How do you grip a mostly helical surface where greasy side chains sit among charged and polar ones? That was the problem at this site on a FAR1 domain-containing protein from Ophiocordycipitaceae. A binder had to cover leucines, isoleucines and alanines while leaving their polar neighbors either water or a partner.

Here is the target: MESLFTSKFPTYEAAIQACDDVARTQGFALAIHSKRPNARSPTSVYLRCSKGRKFVSHPDESVDESKRRRTKTQMTQCPYRLSIKKTFKGMGRNWVVSGAAEKHNHEFFPANEHRKYRNEVLAKHLGDIIKAHEAGLRPVLIAAQLHSRAEEDGEVELAAISIKDINNALARHRQQQLASQTPESMPSPNLTKQV

And here is the starting nanobody: QVQLQESGGGLVQAGGSLRLSCAASGRTISTYNMGWFRQAPGKEREFVATIGAIFGFTYYTDSVKGRFTISRDNAKNTVYLQMNSLKPDDTAVYYCAAQSPRSVNYKNPEEFDYWGQGTQVTVSS

Backbone model:
């Protein structure tokens, strides 16, 4: 991570991505803590460790008991933080990363054990997962094709996509599709208006 | 049934390049995993490259990684094999093949249902 502190980035999004790439390799996950002065036009972006949130959610009511203790993703109030700030000295590359003095207070795990990285890989392939399912592939075969690719590339996050993850993604898509397909709100497809 | 016809083979010097084409008719290739295989004299047919129908993933035999590129153009109903940095060991008859989009056995010729006639590639030293 410290090697990034001498780098300059053209955008804060590029700086965030560079931080995420290092965090993924090192075995932890980052989240945006805040953007200052506002989210639309920030001059500072503050990142925190994903384990740095206060524990205020309702895990017992909405989370499968078997998943919570096995993931080692419990909040530890991790104090690790990064700052991404705009400078006025850059020649079109004017965003810089700096770290807080605080260290992680938890063990690190491979990227495939982090819900953030699994969700990113799932989202990357979601359109094709939906197409595969609409073409009649069952979720077990969809998973098998993704896992075959993970084997070829050594991509551990893709290998960790479960049949359940695929089923949940397809269920969410079905819910969104039903909500958007009410007859009163469905316009004609624009694809036929090319002339 | 899909019908496959290869073209673009020929004689080339070592270090040269060729692009093979596989034109499909009867059905669109967008719903098939498409592959290239090759057979040298006295050898069994071997896997070269496959491109998946659903995810578009590409698979290569190790000896061609970084030199060969499989691609598809669904609008032209055609699959390509760009072969760069050719070696005499690449000399073979090259076959285009198609399999079900449901297959996960991308490298096994027995899992491919439809085959072209083949095109000769000869790489001279």
């Amino acid at each position: 991570m410290e090697s990034l502190f001498t780098s300059k980035f053209p955008t804060y999004e590029a700086a965030i991505q560079a931080c995420d790439d290092v965090a993924r390799t090192q075995g932890f996950a980052l989240a945006i803590h805040s953007k200052r002065p506002n989210a639309r036009s920030p001059t500072s972006v503050y990142l925190r460790c994903s384990k740095g949130r206060k524990f205020v959610s309702h895990p017992d009511e909405s989370v499968d008991e078997s998943k919570r203790r096995r993931t080692k993703t419990q909040m530890t109030q991790c104090p690790y933080r990064l700052s991404i700030k705009k400078t006025f000295k850059g020649m079109g590359r004017n965003w810089v990363v700096s770290g807080a003095a605080e260290k992680h207070n938890h063990e690190f795990f491979p990227a495939n054990e982090h819900r953030k990285y699994r969700n990113e890989v799932l989202a990357k392939h979601l359109g094709d997962i939906i197409k595969a399912h609409e073409a009649g592939l069952r979720p077990v075969l969809i998973a098998a094709q993704l896992h075959s690719r993970a084997e070829e590339d050594g991509e551990v996050e893709l290998a960790a996509i479960s049949i359940k993850d695929i089923n949940n993604a397809l269920a969410r898509h079905r819910q969104q599709q039903l909500a958007s397909q009410t007859p009163e709100s469905m316009p004609s497809p624009n694809l036929t208006k090319q002339v | 049934q899909v019908q496959l016809q290869e073209s673009g083979g020929g004689l080339v010097q070592a270090g040269g390049s060729l692009r093979l084409s596989c034109a499909a008719s009867g059905r669109t290739i967008s719903t098939y995993n498409m592959g290239w295989f090759r057979q040298a004299p006295g050898k069994e047919r071997e896997f070269v490259a496959t491109i998946g129908a659903i995810f578009g993933f590409t698979y290569y035999t190790d000896s061609v990684k970084g030199r060969f590129t499989i691609s598809r153009d669904n609008a032209k109903n055609t699959v390509y094999l760009q072969m760069n940095s050719l070696k005499p060991d690449d000399t073979a008859v090259y076959y285009c093949a198609a399999q079900s989009p449901r297959s996960v056995n991308y490298k096994n010729p027995e899992e491919f249902d439809y085959w072209g006639q083949g095109t000769q590639v000869t790489v001279s030293s």

Numbering runs sequentially along each chain, without an antibody scheme. Every structure and binding outcome here was computed, and none was measured. Each mutant was built on, and compared with, the best design so far, which I'll call the template.

## Mutant 1: neighbors in CDR2

Predicted affinity for T58->W/Y59->K was severely compromised. In the template, the backbone of T58 hydrogen-bonded to target R149, and Y59 lay against target R149 and E152. The mutant could not be placed reliably. Lost ring packing or tryptophan's bulk may have been responsible.

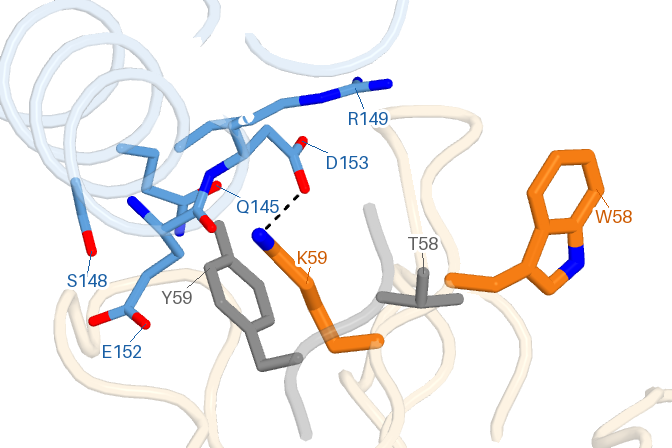
T58->W/Y59->K near target Q145, S148, R149, E152 and D153, with old side chains gray, new ones orange and target residues blue. Each close-up shows one of several predicted models, with close polar atoms joined by dashes; the text goes by what most predictions agree on, which may be fewer bonds.

## Mutant 2: a tyrosine and a proline

Looking at Y59->D/P101->A, the computed verdict was unfavorable. Aspartate put a negative charge where the ring had met target E152, so repulsion was plausible. P101, in CDR3, had bonded to target Q145 through its backbone, which alanine could in principle do too. No dependable complex emerged to settle the matter.

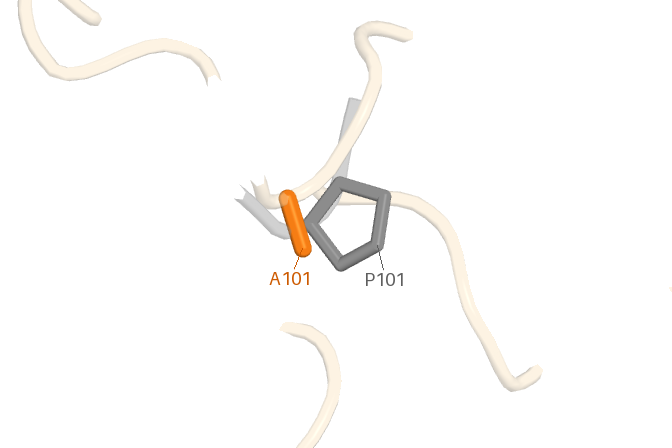
P101->A laid onto the template's pose, with no target residue close enough to be drawn.

## Mutant 3: an acid and an amide

With T58->E/V104->N, the binder was predicted to bind more weakly than the template. V104, in CDR3, had rested on target A144 and Q145. The new contacts were uncertain, but asparagine may have suited that small packing surface poorly, and an acid near target R149 evidently did not rescue the pair.

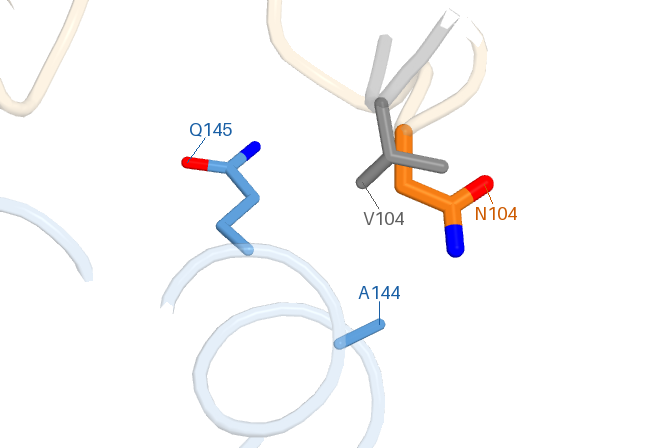
V104->N beside target A144 and Q145.

## Mutant 4: positions 57 and 103

Modelled binding with F57->D/S103->P worsened sharply. The F57 ring in CDR2 had covered target H125, L146 and R149, whereas S103 in CDR3 only grazed target Q145. Losing the ring seemed the likelier cause, although proline could have bent CDR3, and the mutant's placement stayed unresolved.

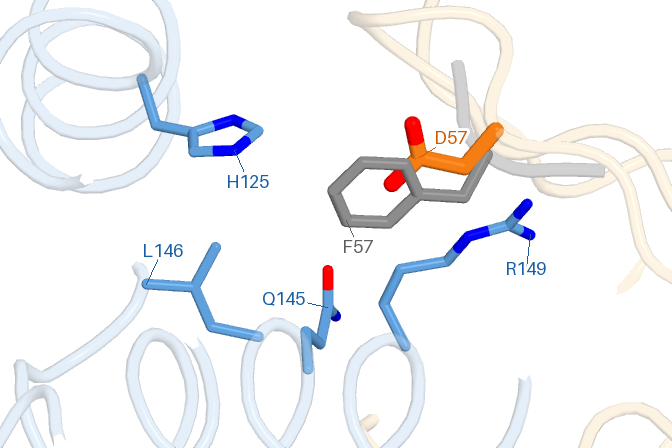
F57->D overlaid on the template's pose, with target H125, Q145, L146 and R149.

## Mutant 5: polar groups in two loops

F55->Q/V104->S made the binder far less sticky in the prediction. F55, in CDR2, had nestled among target D128, I129, Q145 and L146. Both replacements traded hydrocarbon for polar groups, which are costly to pull out of water. That explanation was only an inference, since no trustworthy arrangement appeared.

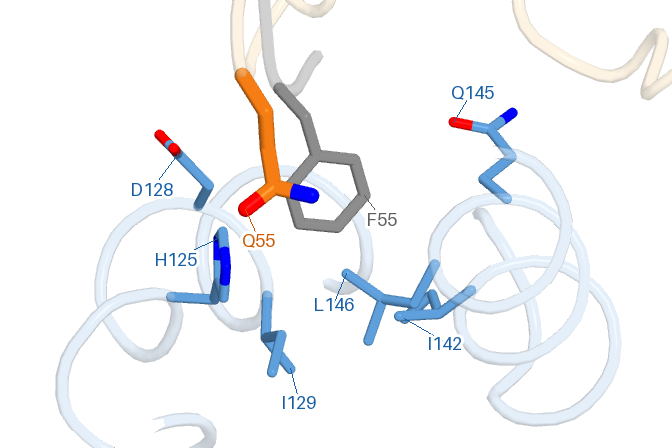
F55->Q laid onto the template's pose, among target residues including D128, I129, Q145 and L146.

## Mutant 6: positions 58 and 106

Expected affinity for T58->S/Y106->R fell steeply. Serine removed just a methyl group from the residue bonded to target R149, while arginine replaced a CDR3 ring that had leaned on target S148. Without a credible bound structure, the contacts could not explain so large a drop.

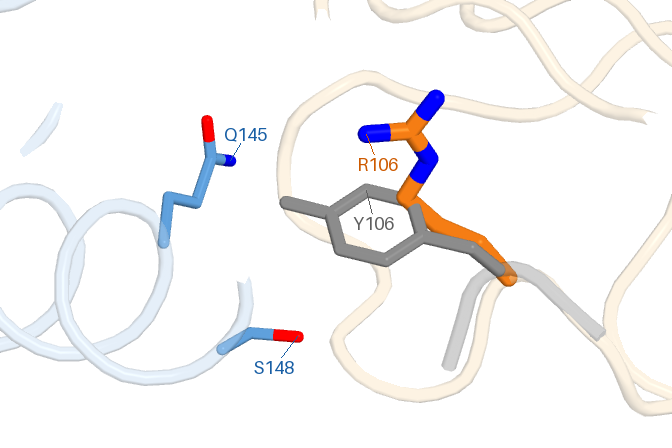
Y106->R superimposed on the template's pose, next to target Q145 and S148.

## Mutant 7: methionine and aspartate

For Y59->M/S103->D, the predicted verdict was strongly unfavorable. Methionine was hydrophobic but lacked the flat face that tyrosine had offered target R149 and E152. Aspartate added a charge near target Q145. Either could have mattered, and where they ended up was unclear.

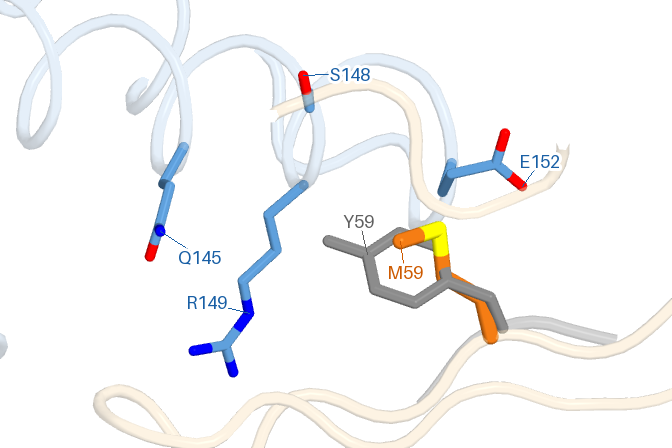
Y59->M with target Q145, S148, R149 and E152.

## Mutant 8: positions 54 and 55

Carrying I54->N/F55->I, the binder was computed to bind far more weakly than the template. I54, in CDR2, had touched target A132, whose methyl group offers an amide no partner. Isoleucine kept position 55 greasy but changed its shape. The docking was too uncertain to separate these effects.

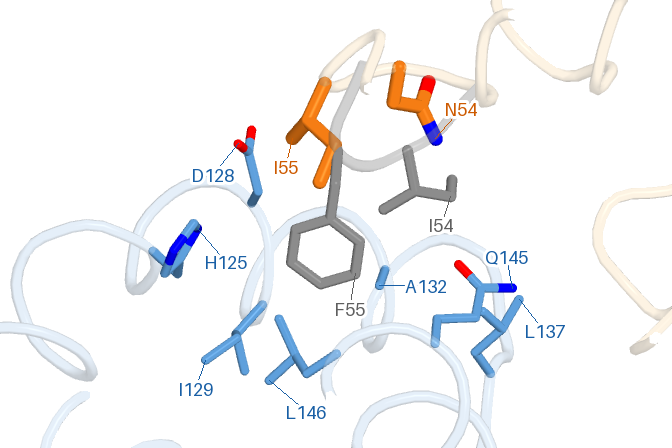
I54->N/F55->I overlaid on the template's pose, near target residues including D128, I129, A132 and L146.

## Mutant 9: two arginines in CDR3

Predicted binding with V104->R/K107->R worsened. The binder's K107 had formed a salt bridge with target E152, which arginine could in principle preserve. Suspicion therefore fell more on the long, charged side chain replacing valine against target A144, though no firm geometry confirmed it.

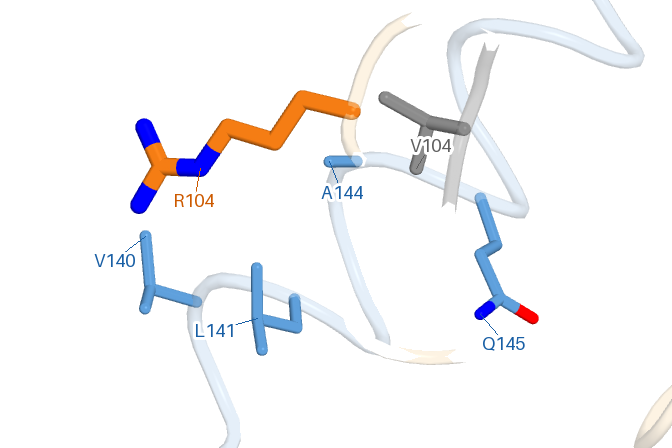
V104->R alongside target V140, L141, A144 and Q145.

## Mutant 10: opposite charges in CDR2

F55->K/T58->D left the modelled binder much less sticky. On paper, lysine might have paired with target D128 and aspartate with target R149, but no convincing complex formed. Lysine also gave up the ring that had covered target I129 and L146, probably a poor exchange.

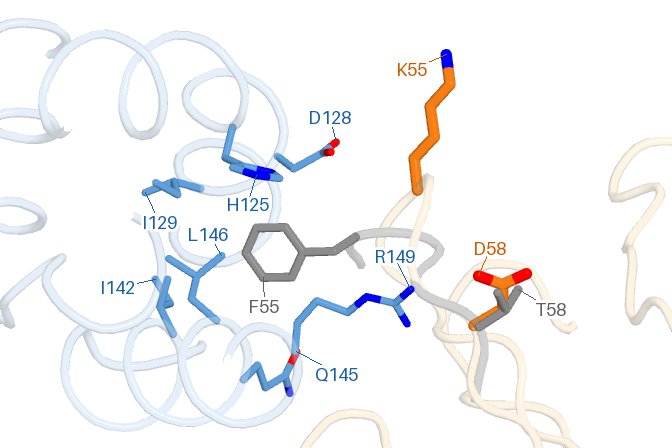
F55->K/T58->D laid onto the template's pose, with target residues including D128, I129, L146 and R149.

## Mutant 11: tyrosine beside arginine

Computed affinity for I54->Y/F55->R was badly compromised. Tyrosine enlarged the side chain facing target A132, and arginine brought a charge toward target I129 and L146. The binding mode was undetermined. Every mutant lacking F55 had fared badly, which pointed to that position without isolating it.

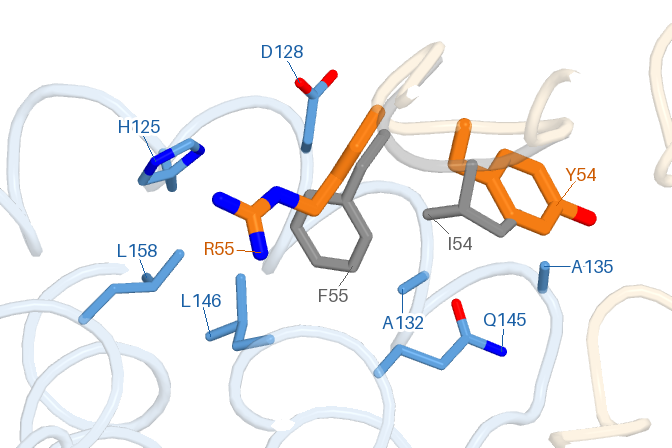
I54->Y/F55->R superimposed on the template's pose, near target residues including D128, A132, A135 and L146.

## Mutant 12: tyrosine with alanine

Looking at I54->Y/R102->A, the predicted verdict was favorable, and this became the template. Where I54 had met only target A132, Y54 spread across target K131, A132, A135 and L137. In CDR3, R102 had packed against target L137, while A102 merely brushed target L141 and Q145. The binder's P101 picked up target L137, and F55 lost its contact with target Q145.

Broader coverage of a nonpolar patch may have helped, though the two replacements could not be credited separately. Notice that Y54 had also been in the previous mutant, so a failed pair need not condemn both members.

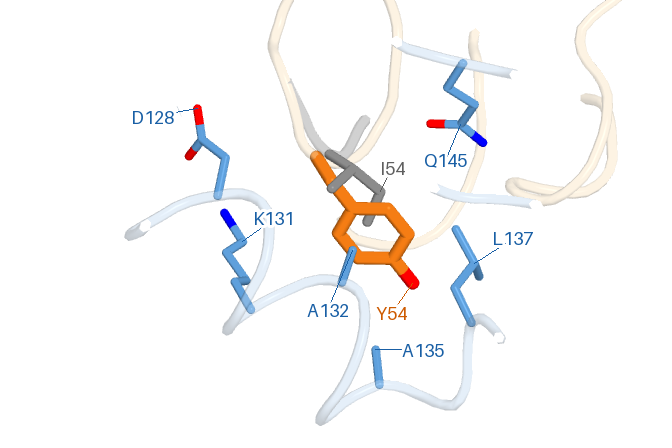
I54->Y among target D128, K131, A132, A135, L137 and Q145.

## Mutant 13: CDR1 and CDR2

With T31->D/F57->W, the binder was predicted to bind more strongly than the template, and both replacements were kept. W57 met the same target residues as phenylalanine had, H125, L146 and R149, perhaps covering them more fully with its larger ring. The binder's V104 also gained target S148. Position 31, in CDR1, made no lasting contact before or after, so any contribution from it went unexplained.

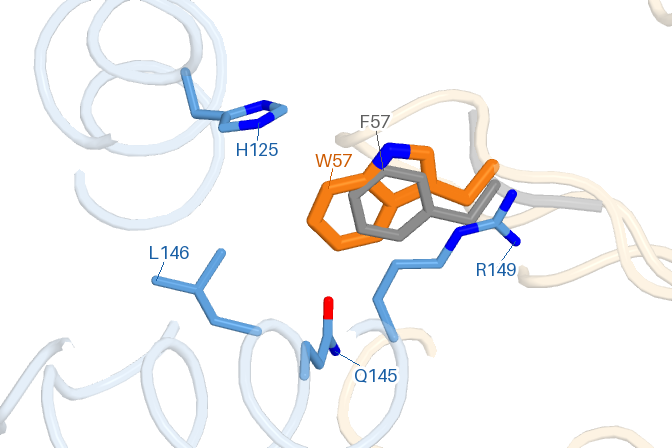
F57->W beside target H125, Q145, L146 and R149.

## Mutant 14: two leucines

Modelled binding with F55->L/P101->L worsened greatly. Leucine may have been unable to match the ring's fit against target D128, I129 and L146. At position 101, its bulk may have disturbed the backbone bond to target Q145. There was no reliable structure in which to check either idea.

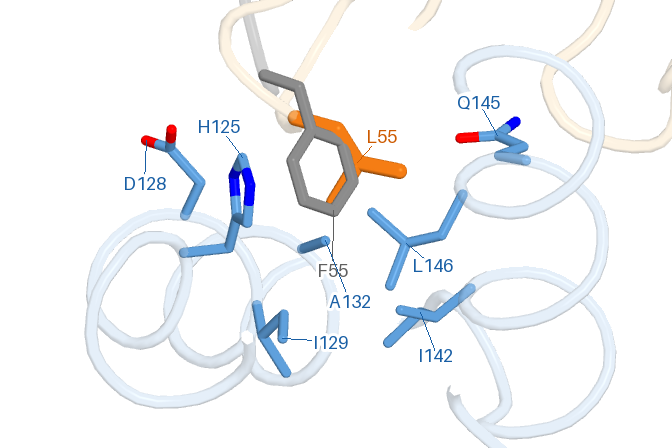
F55->L with target residues including D128, I129, I142 and L146.

## Mutant 15: glycine and leucine in CDR3

P101->G/V104->L made the binder stickier in the prediction, and both replacements were carried forward. G101 kept the backbone hydrogen bond to target Q145, so that bond did not require proline. L104 still rested on target A144 and Q145, though it lost S148, and the binder's W57 now reached target L158. A more flexible loop or a larger hydrophobic side chain may have let the interface settle differently.

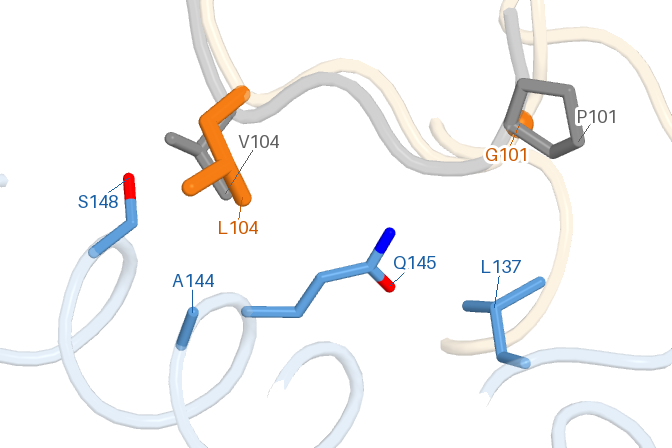
P101->G/V104->L near target L137, A144, Q145 and S148.

## The resulting design

That mutant was the best overall, with predicted binding far better than the start. It carried T31->D/I54->Y/F57->W/P101->G/R102->A/V104->L.

Here is its sequence: QVQLQESGGGLVQAGGSLRLSCAASGRTISDYNMGWFRQAPGKEREFVATIGAYFGWTYYTDSVKGRFTISRDNAKNTVYLQMNSLKPDDTAVYYCAAQSGASLNYKNPEEFDYWGQGTQVTVSS

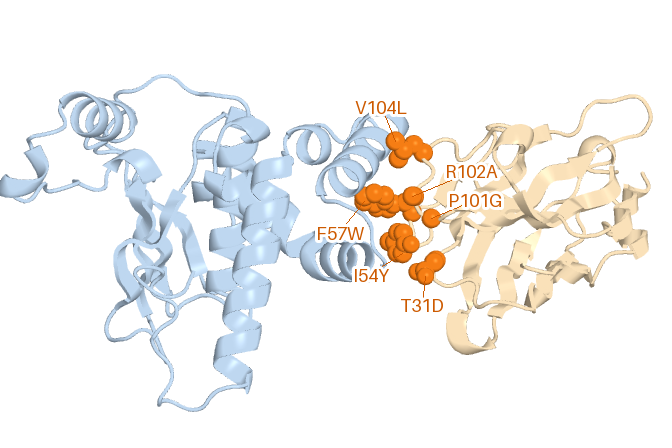
The whole final complex, with the target pale blue, the binder pale orange and side chains that differ from the start as orange spheres.

So what did this target want? The predictions favored an aromatic CDR2: tyrosine at 54 over target A132, A135 and L137, phenylalanine at 55 against D128, I129 and L146, tryptophan at 57 across H125, L146, R149 and L158, and tyrosine at 59 on R149 and E152. In CDR3, they favored small residues at 101 and 102, with A102 finally resting on target L137, and an aliphatic side chain at 104. The polar anchors persisted from start to finish: backbone bonds from binder positions 58 and 101 to target R149 and Q145 respectively, and the salt bridge from K107 to target E152.

Because replacements came in pairs, the warnings were less sharp for any single position. Still, the predictions disfavored every mutant that replaced the binder's F55, T58 or Y59, and every one that put a polar or charged side chain at 57 or 104. Above all, they argued against trading a packed ring for a charge, even with an opposite charge nearby on the target.